A phenylalanine on a strand of PRMT10, a protein arginine N-methyltransferase from flowering plants, lies where two parts of a 75-residue minibinder meet the target. The binder's first helix rests on its ring and the surrounding hydrophobic patch, while the binder's second strand pairs with the backbone on either side of it.

Target sequence: MASPASNGVPAVNGSVDKSVDFANYFCTYAFIYHQKEMLSDRVRMDAYYNAIFNNKHHFAGKVVLDVGTGSGILAIWSAQAGASKVYAVEATKMAEHAKALVHANNVEDIVQVIEGSMEEVSLPEKVDVIISEWMGYFLLRESMFDSVICARDRWLKPSGVIFFMAYAYGAWFRICMP

Starting binder: QRPPRRKKFDPESNSPDDALALFLVRLLLREMIKVEEARGEFKVPKTIEVGIPGADIIEFDEEALKRIAEEIMAE

The predicted pose of the binder on its target:
Amino acid sequence: MASPASNGVPAVNGSVDKSVDFANYFCTYAFIYHQKEMLSDRVRMDAYYNAIFNNKHHFAGKVVLDVGTGSGILAIWSAQAGASKVYAVEATKMAEHAKALVHANNVEDIVQVIEGSMEEVSLPEKVDVIISEWMGYFLLRESMFDSVICARDRWLKPSGVIFFMAYAYGAWFRICMP
Amino acid sequence: QRPPRRKKFDPESNSPDDALALFLVRLLLREMIKVEEARGEFKVPKTIEVGIPGADIIEFDEEALKRIAEEIMAE
């Protein structure tokens, strides 16, 4: 019988193996997060803003590539964090929205919006930082990740880093390749 | 208000935030391996840092990432 004193973990013999308890906890957390929908726009935007501005030293003076810029907001924030140049690539007509937002935020001297697929565009230089947002229910189910890897292999300098934003969790990764 | 702390991943941690960070890193590495193995060129990252709202920033060093990648590939 699960012990009443064993809050949250019913166990037959009154103890739970550490690996089983960890796995159950991990799976439960992931399941709950998956079931609760995406974060609200405000919470998500705050997380992305903080990911950039708590890491300004990775952007200041750097050349940034935003893969799938969408509205352009990550590119604009990269410029505001001190990037010297930002290439904001967007394959859809959202590129026109991104250009308008870039102008409205007075960063058009830094941010260049390029309409085209990441696999086909040609940049005038390699970049120090790749940044991207993934918009799926799970962080890694969309073809956008393939585009980020393509961009890494073609355009990222050897010492460069990737900031990948995970929409569904409000989380971010900073990836440093060898 | 205050910037989050940065700490290294501890495989012995029982923290829920550390467990979520590990889960997320596994998802990321699984996709990197999937995409890059098709190209024959997967390379383990030197580091991955993970930021989750309300949690410390967790750094996975190369040794940790190699172990996690090996576990994924053995599946």

All structures and binding outcomes here are predictions, with no experiment behind them. Each mutant is built on and compared with the baseline, the best design so far. Mutations are always in the binder, and residues numbered above 75 always belong to the target.

L28Q changes a first-helix leucine that sits against target F145, F173 and I175. The predicted interface is far worse than the baseline's. Glutamine reaches F164, F173 and I175, while binder L27 loses L139. Burying a polar amide among hydrophobic side chains is the likely cost.

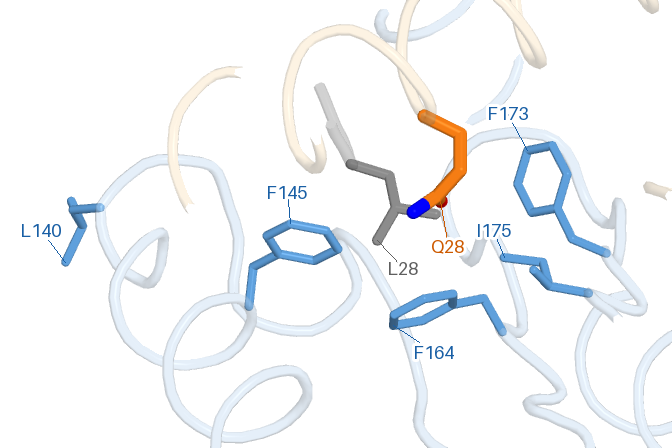
L28Q, with the old side chain in gray, the new one in orange, and target L140, F145, F164, F173 and I175 in blue. The close-ups each come from a single predicted structure, whose polar contacts are dashed; a bond that most other predictions lack is treated as absent in the text.

P3G+P16Y+F23L+V50A replaces two prolines without stable target contacts, a helix phenylalanine on Y169 and a strand valine on F173. In this mutant, modelled recognition of the target is essentially intact, and the baseline stays. Binder L23 gives up Y169, but A50 keeps F173 and binder V25 joins it there, perhaps compensating.

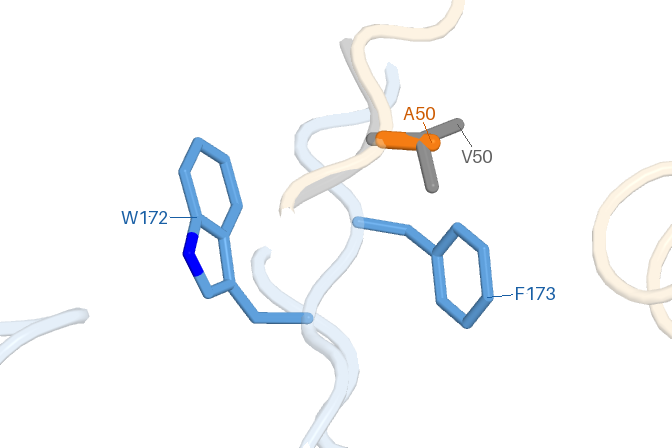
V50A beside target W172 and F173.

L28V shortens the leucine facing F145, F173 and I175. In silico, affinity is on par with the baseline, which keeps leucine. Valine holds F145 and F173 but not I175. Together with L28Q, this suggests that nonpolar character matters more here than reach.

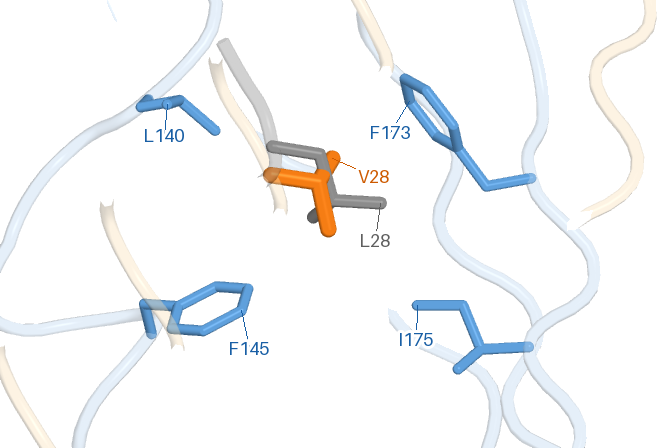
L28V among target L140, F145, F173 and I175.

L27W enlarges the neighboring helix leucine, which touches L139. It seems inconsequential for predicted binding and is not adopted. Tryptophan lies against W134 and L140 instead, apparently an even trade of hydrophobic contacts.

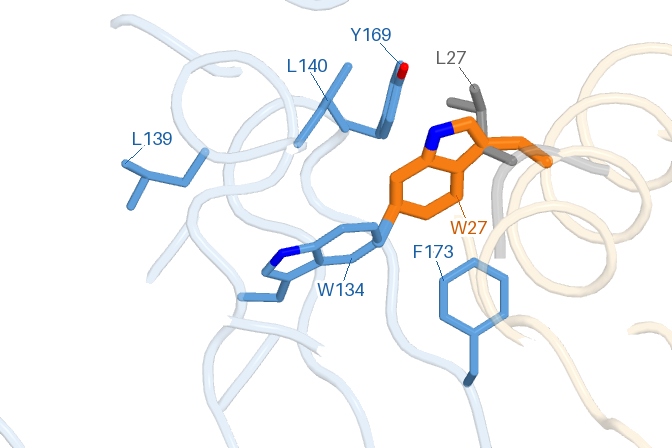
L27W with target W134, L139, L140, Y169 and F173.

E36D shortens a first-helix glutamate that forms a salt bridge with R152. The computed interface is better than the baseline's, and the mutation is carried forward. Aspartate keeps the bridge, though close to the like-charged D153. Binder K43 gains a salt bridge to D153 while approaching R152. The added charge pair may outweigh these repulsions.

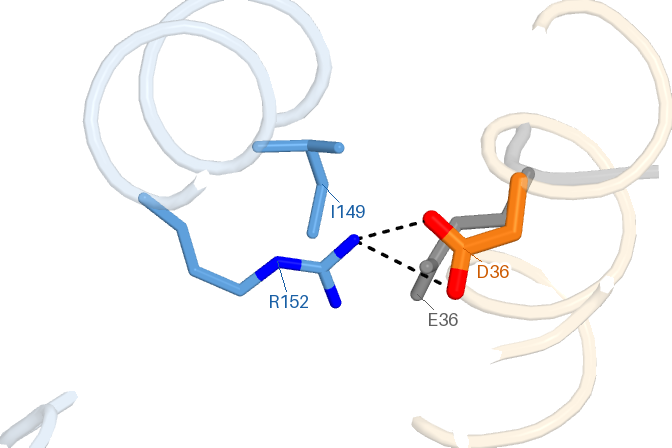
E36D near target I149 and R152.

E31Q removes the charge from a first-helix residue lying against L140, R141 and F145. Predicted recognition of the target is better, so Q31 joins D36 in the baseline. Glutamine contacts L139 and F145, and binder L20 picks up target F31. A neutral amide probably suits this largely nonpolar surface better than a carboxylate does.

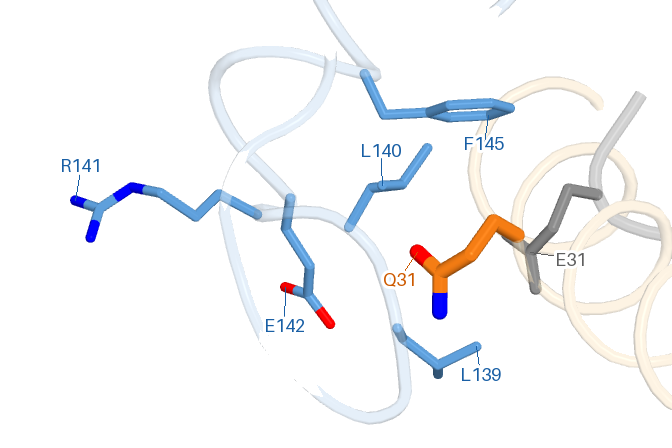
E31Q with target L139, L140, R141, E142 and F145.

E63A alters a second-helix residue with no lasting target contact. Computed affinity matches the baseline, which is unchanged. Alanine is also off the interface, and binder V35 loses its contact with F145 at no evident cost.

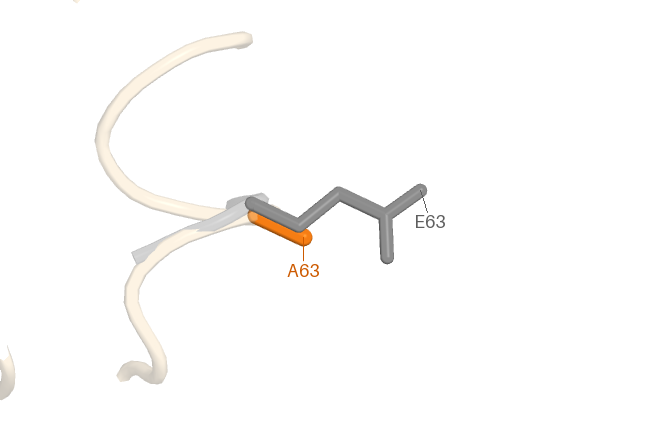
E63A, with no target residue close enough to draw.

Q31H puts a ring in place of the glutamine on L139 and F145. In the model this appears unfavorable to binding, so glutamine stays. Histidine touches L140 and F145, while binder L20 leaves target F31 and binder K43 stops resting against R152. Removing the acid may be only part of what this position needs, with a flexible amide fitting better than a rigid ring.

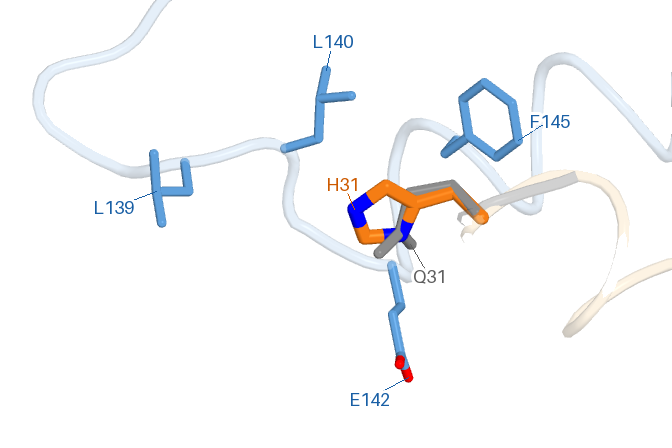
Q31H beside target L139, L140, E142 and F145.

Q31I+K34F+P45Q+G51D changes that same glutamine, a helix lysine with no regular partner, a loop proline on I175 and M177, and a strand glycine whose backbone bonds to W172. The predicted interface is far worse than the baseline's, and the set is dropped. The binder cannot be placed reliably on the target, so there are no new contacts to interpret. Disturbing the loop and paired strand is a plausible cause, but no single mutation can be blamed.

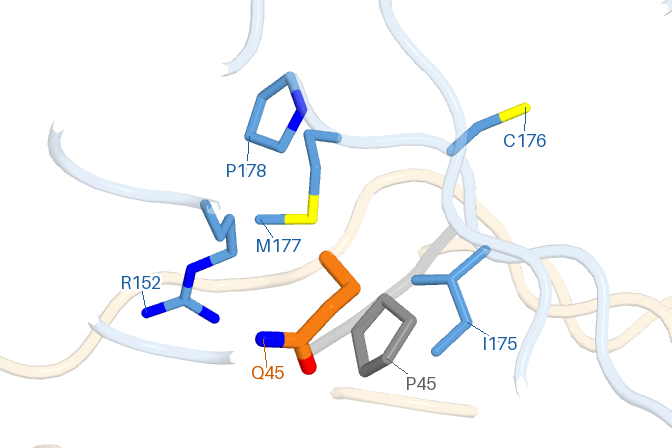
P45Q with target R152, I175, C176, M177 and P178.

D10N neutralizes a loop aspartate that makes no consistent contact with the target. Modelled recognition is about the same, and the baseline keeps D10. Asparagine finds no partner either. Binder L20 loses target F31 here too, suggesting that this contact matters little.

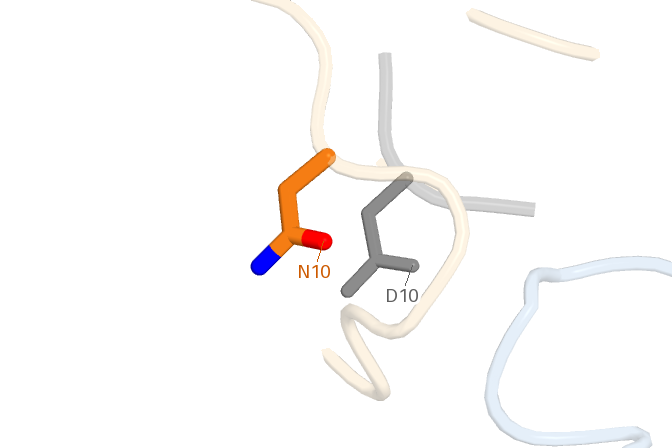
D10N, with no target residue near enough to show.

V25L+L27V+K43D+P45F alters both helix and loop. Beforehand, binder V25 grazes F173, L27 touches L139 and Y169, K43 lies against R152 and pairs with D153, and P45 rests on I175 and M177. In silico, affinity falls steeply from the baseline, and none of the mutations is kept. L25 and F45 retain their predecessors' partners, V27 keeps only L139, and binder M32 gains I175. D43 now bridges to R152, while binder D36 loses that bridge and binder R39 sits near the like-charged R152. The rearranged charges may be responsible, though their effect is not isolated.

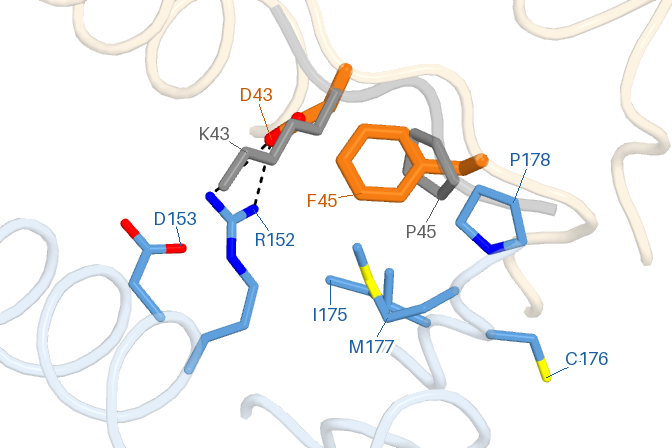
P45F and K43D with target R152, D153, I175, M177 and P178.

K46F replaces a second-strand lysine that is hydrogen bonded to C176 through the backbone. It seems strongly unfavorable to predicted binding, and lysine stays. The backbone bond survives, phenylalanine adds a contact with P178, and binder L20 loses target F31. These contacts do not explain so large a drop.

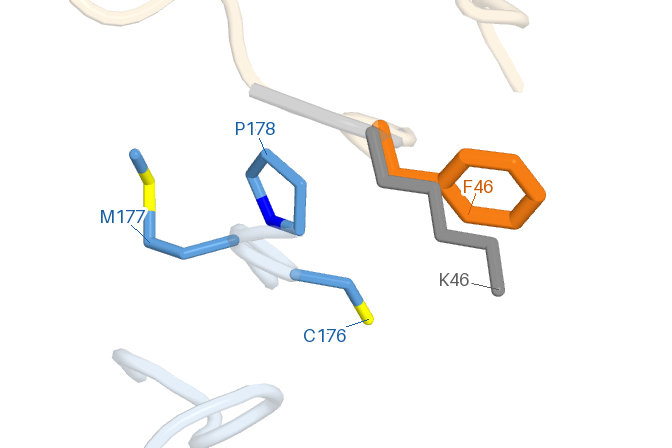
K46F next to target C176, M177 and P178.

I48F enlarges a second-strand isoleucine that sits against I175. The modelled interface is much worse than the baseline's, and the mutation is discarded. Phenylalanine still touches I175, but in the binder's helix L28 loses I175, V35 loses F145, and L20 moves from target F31 to Y169. The ring may crowd the helix out of its usual seat.

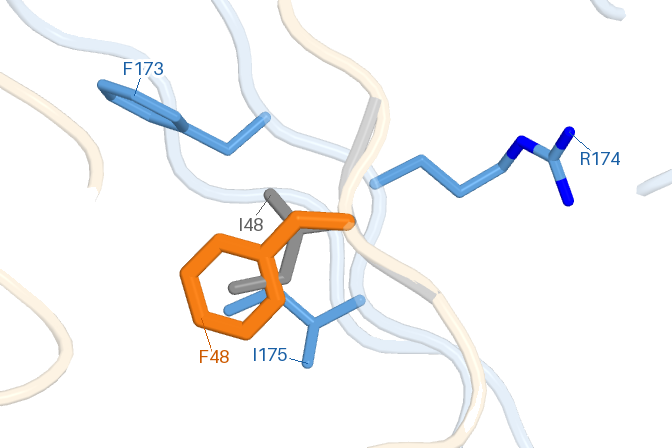
I48F beside target F173, R174 and I175.

P45K puts a flexible, charged residue in place of the loop proline on I175 and M177. Predicted recognition is far poorer, so proline remains. Lysine touches P178 instead, and binder K46 takes up M177. Proline probably supplies both a compact nonpolar contact and a loop shape that positions the following strand.

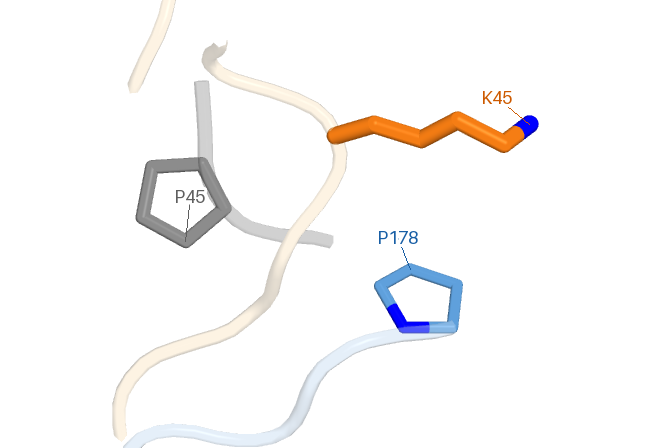
P45K near target P178, with the old binder laid onto the new pose.

P4L changes a loop proline that only brushes target N54. Computed affinity declines relative to the baseline, which keeps P4. Leucine touches N54 just as lightly, and binder L20 loses target F31, so the contacts offer no clear explanation.

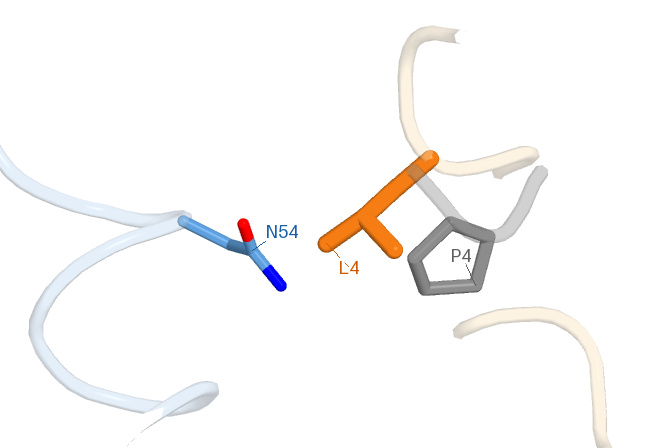
P4L beside target N54.

P16A+R39K+T47S+E49S changes a helix proline off the interface, a helix arginine paired with D153, and two strand residues. Binder T47 bonds to the C176 backbone, and E49 meets R174 through a backbone bond, packing and a salt bridge. The combination appears favorable to predicted binding and becomes the baseline. A16 makes no stable contact, K39 keeps the D153 bridge, and both serines keep their backbone bonds. S49 still lies against R174, with a hydrogen bond replacing the salt bridge. Binder P53 gains target V43, while packing is lost between binder L20 and target F31 and between binder K43 and R152. Smaller side chains may let the strand settle better, but the gain belongs to the whole set.

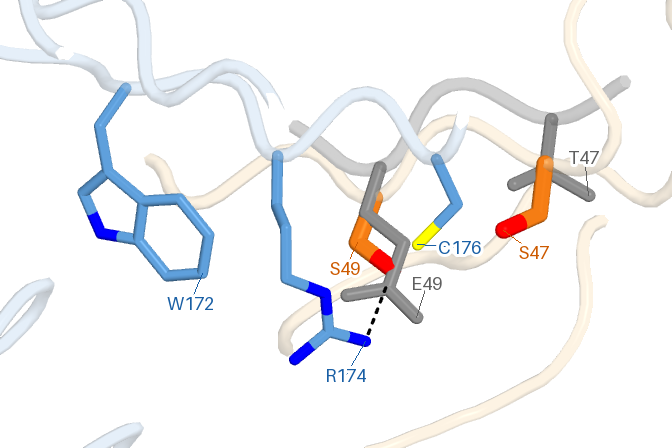
E49S and T47S along target W172, R174 and C176.

The best design overall is P16A+E31Q+E36D+R39K+T47S+E49S. It is predicted to bind far better than the starting binder, and its interface is modelled with confidence.

Final binder: QRPPRRKKFDPESNSADDALALFLVRLLLRQMIKVDEAKGEFKVPKSISVGIPGADIIEFDEEALKRIAEEIMAE

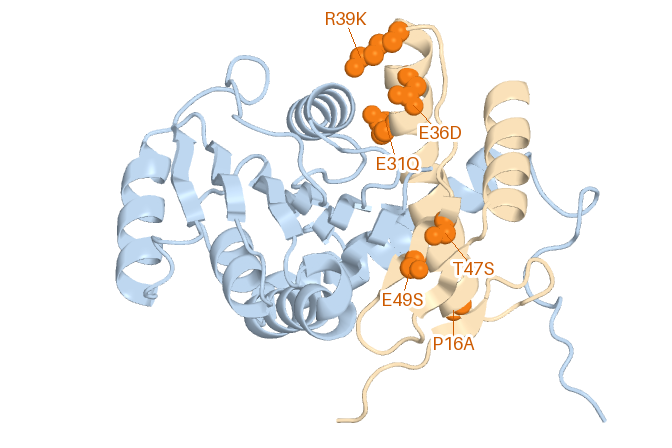
The final complex, with the target in pale blue, the binder in pale orange and the side chains that differ from the start as orange spheres.

The predictions favor a binder that covers the target's hydrophobic patch around F145, Y169, F173 and I175 with nonpolar helix residues at 24, 27, 28, 32 and 35. Size has some latitude, since position 27 accepts tryptophan and 28 accepts valine. At 31, glutamine does better than glutamate or histidine. Beside the patch, target R152 and D153 are matched by a short acid at binder position 36 and positive side chains at 39 and 43.

They also favor a strand whose positions 46, 47, 49 and 51 pair with the backbone of target C176, R174 and W172, with proline at 45 leading in and isoleucine at 48 against I175. Serines can serve at 47 and 49, so a salt bridge to R174 appears dispensable. The changes to avoid are a polar residue at 28, lysine at 45, phenylalanine at 46 or 48, leucine at 4 and, less certainly, a charge reversal at 43.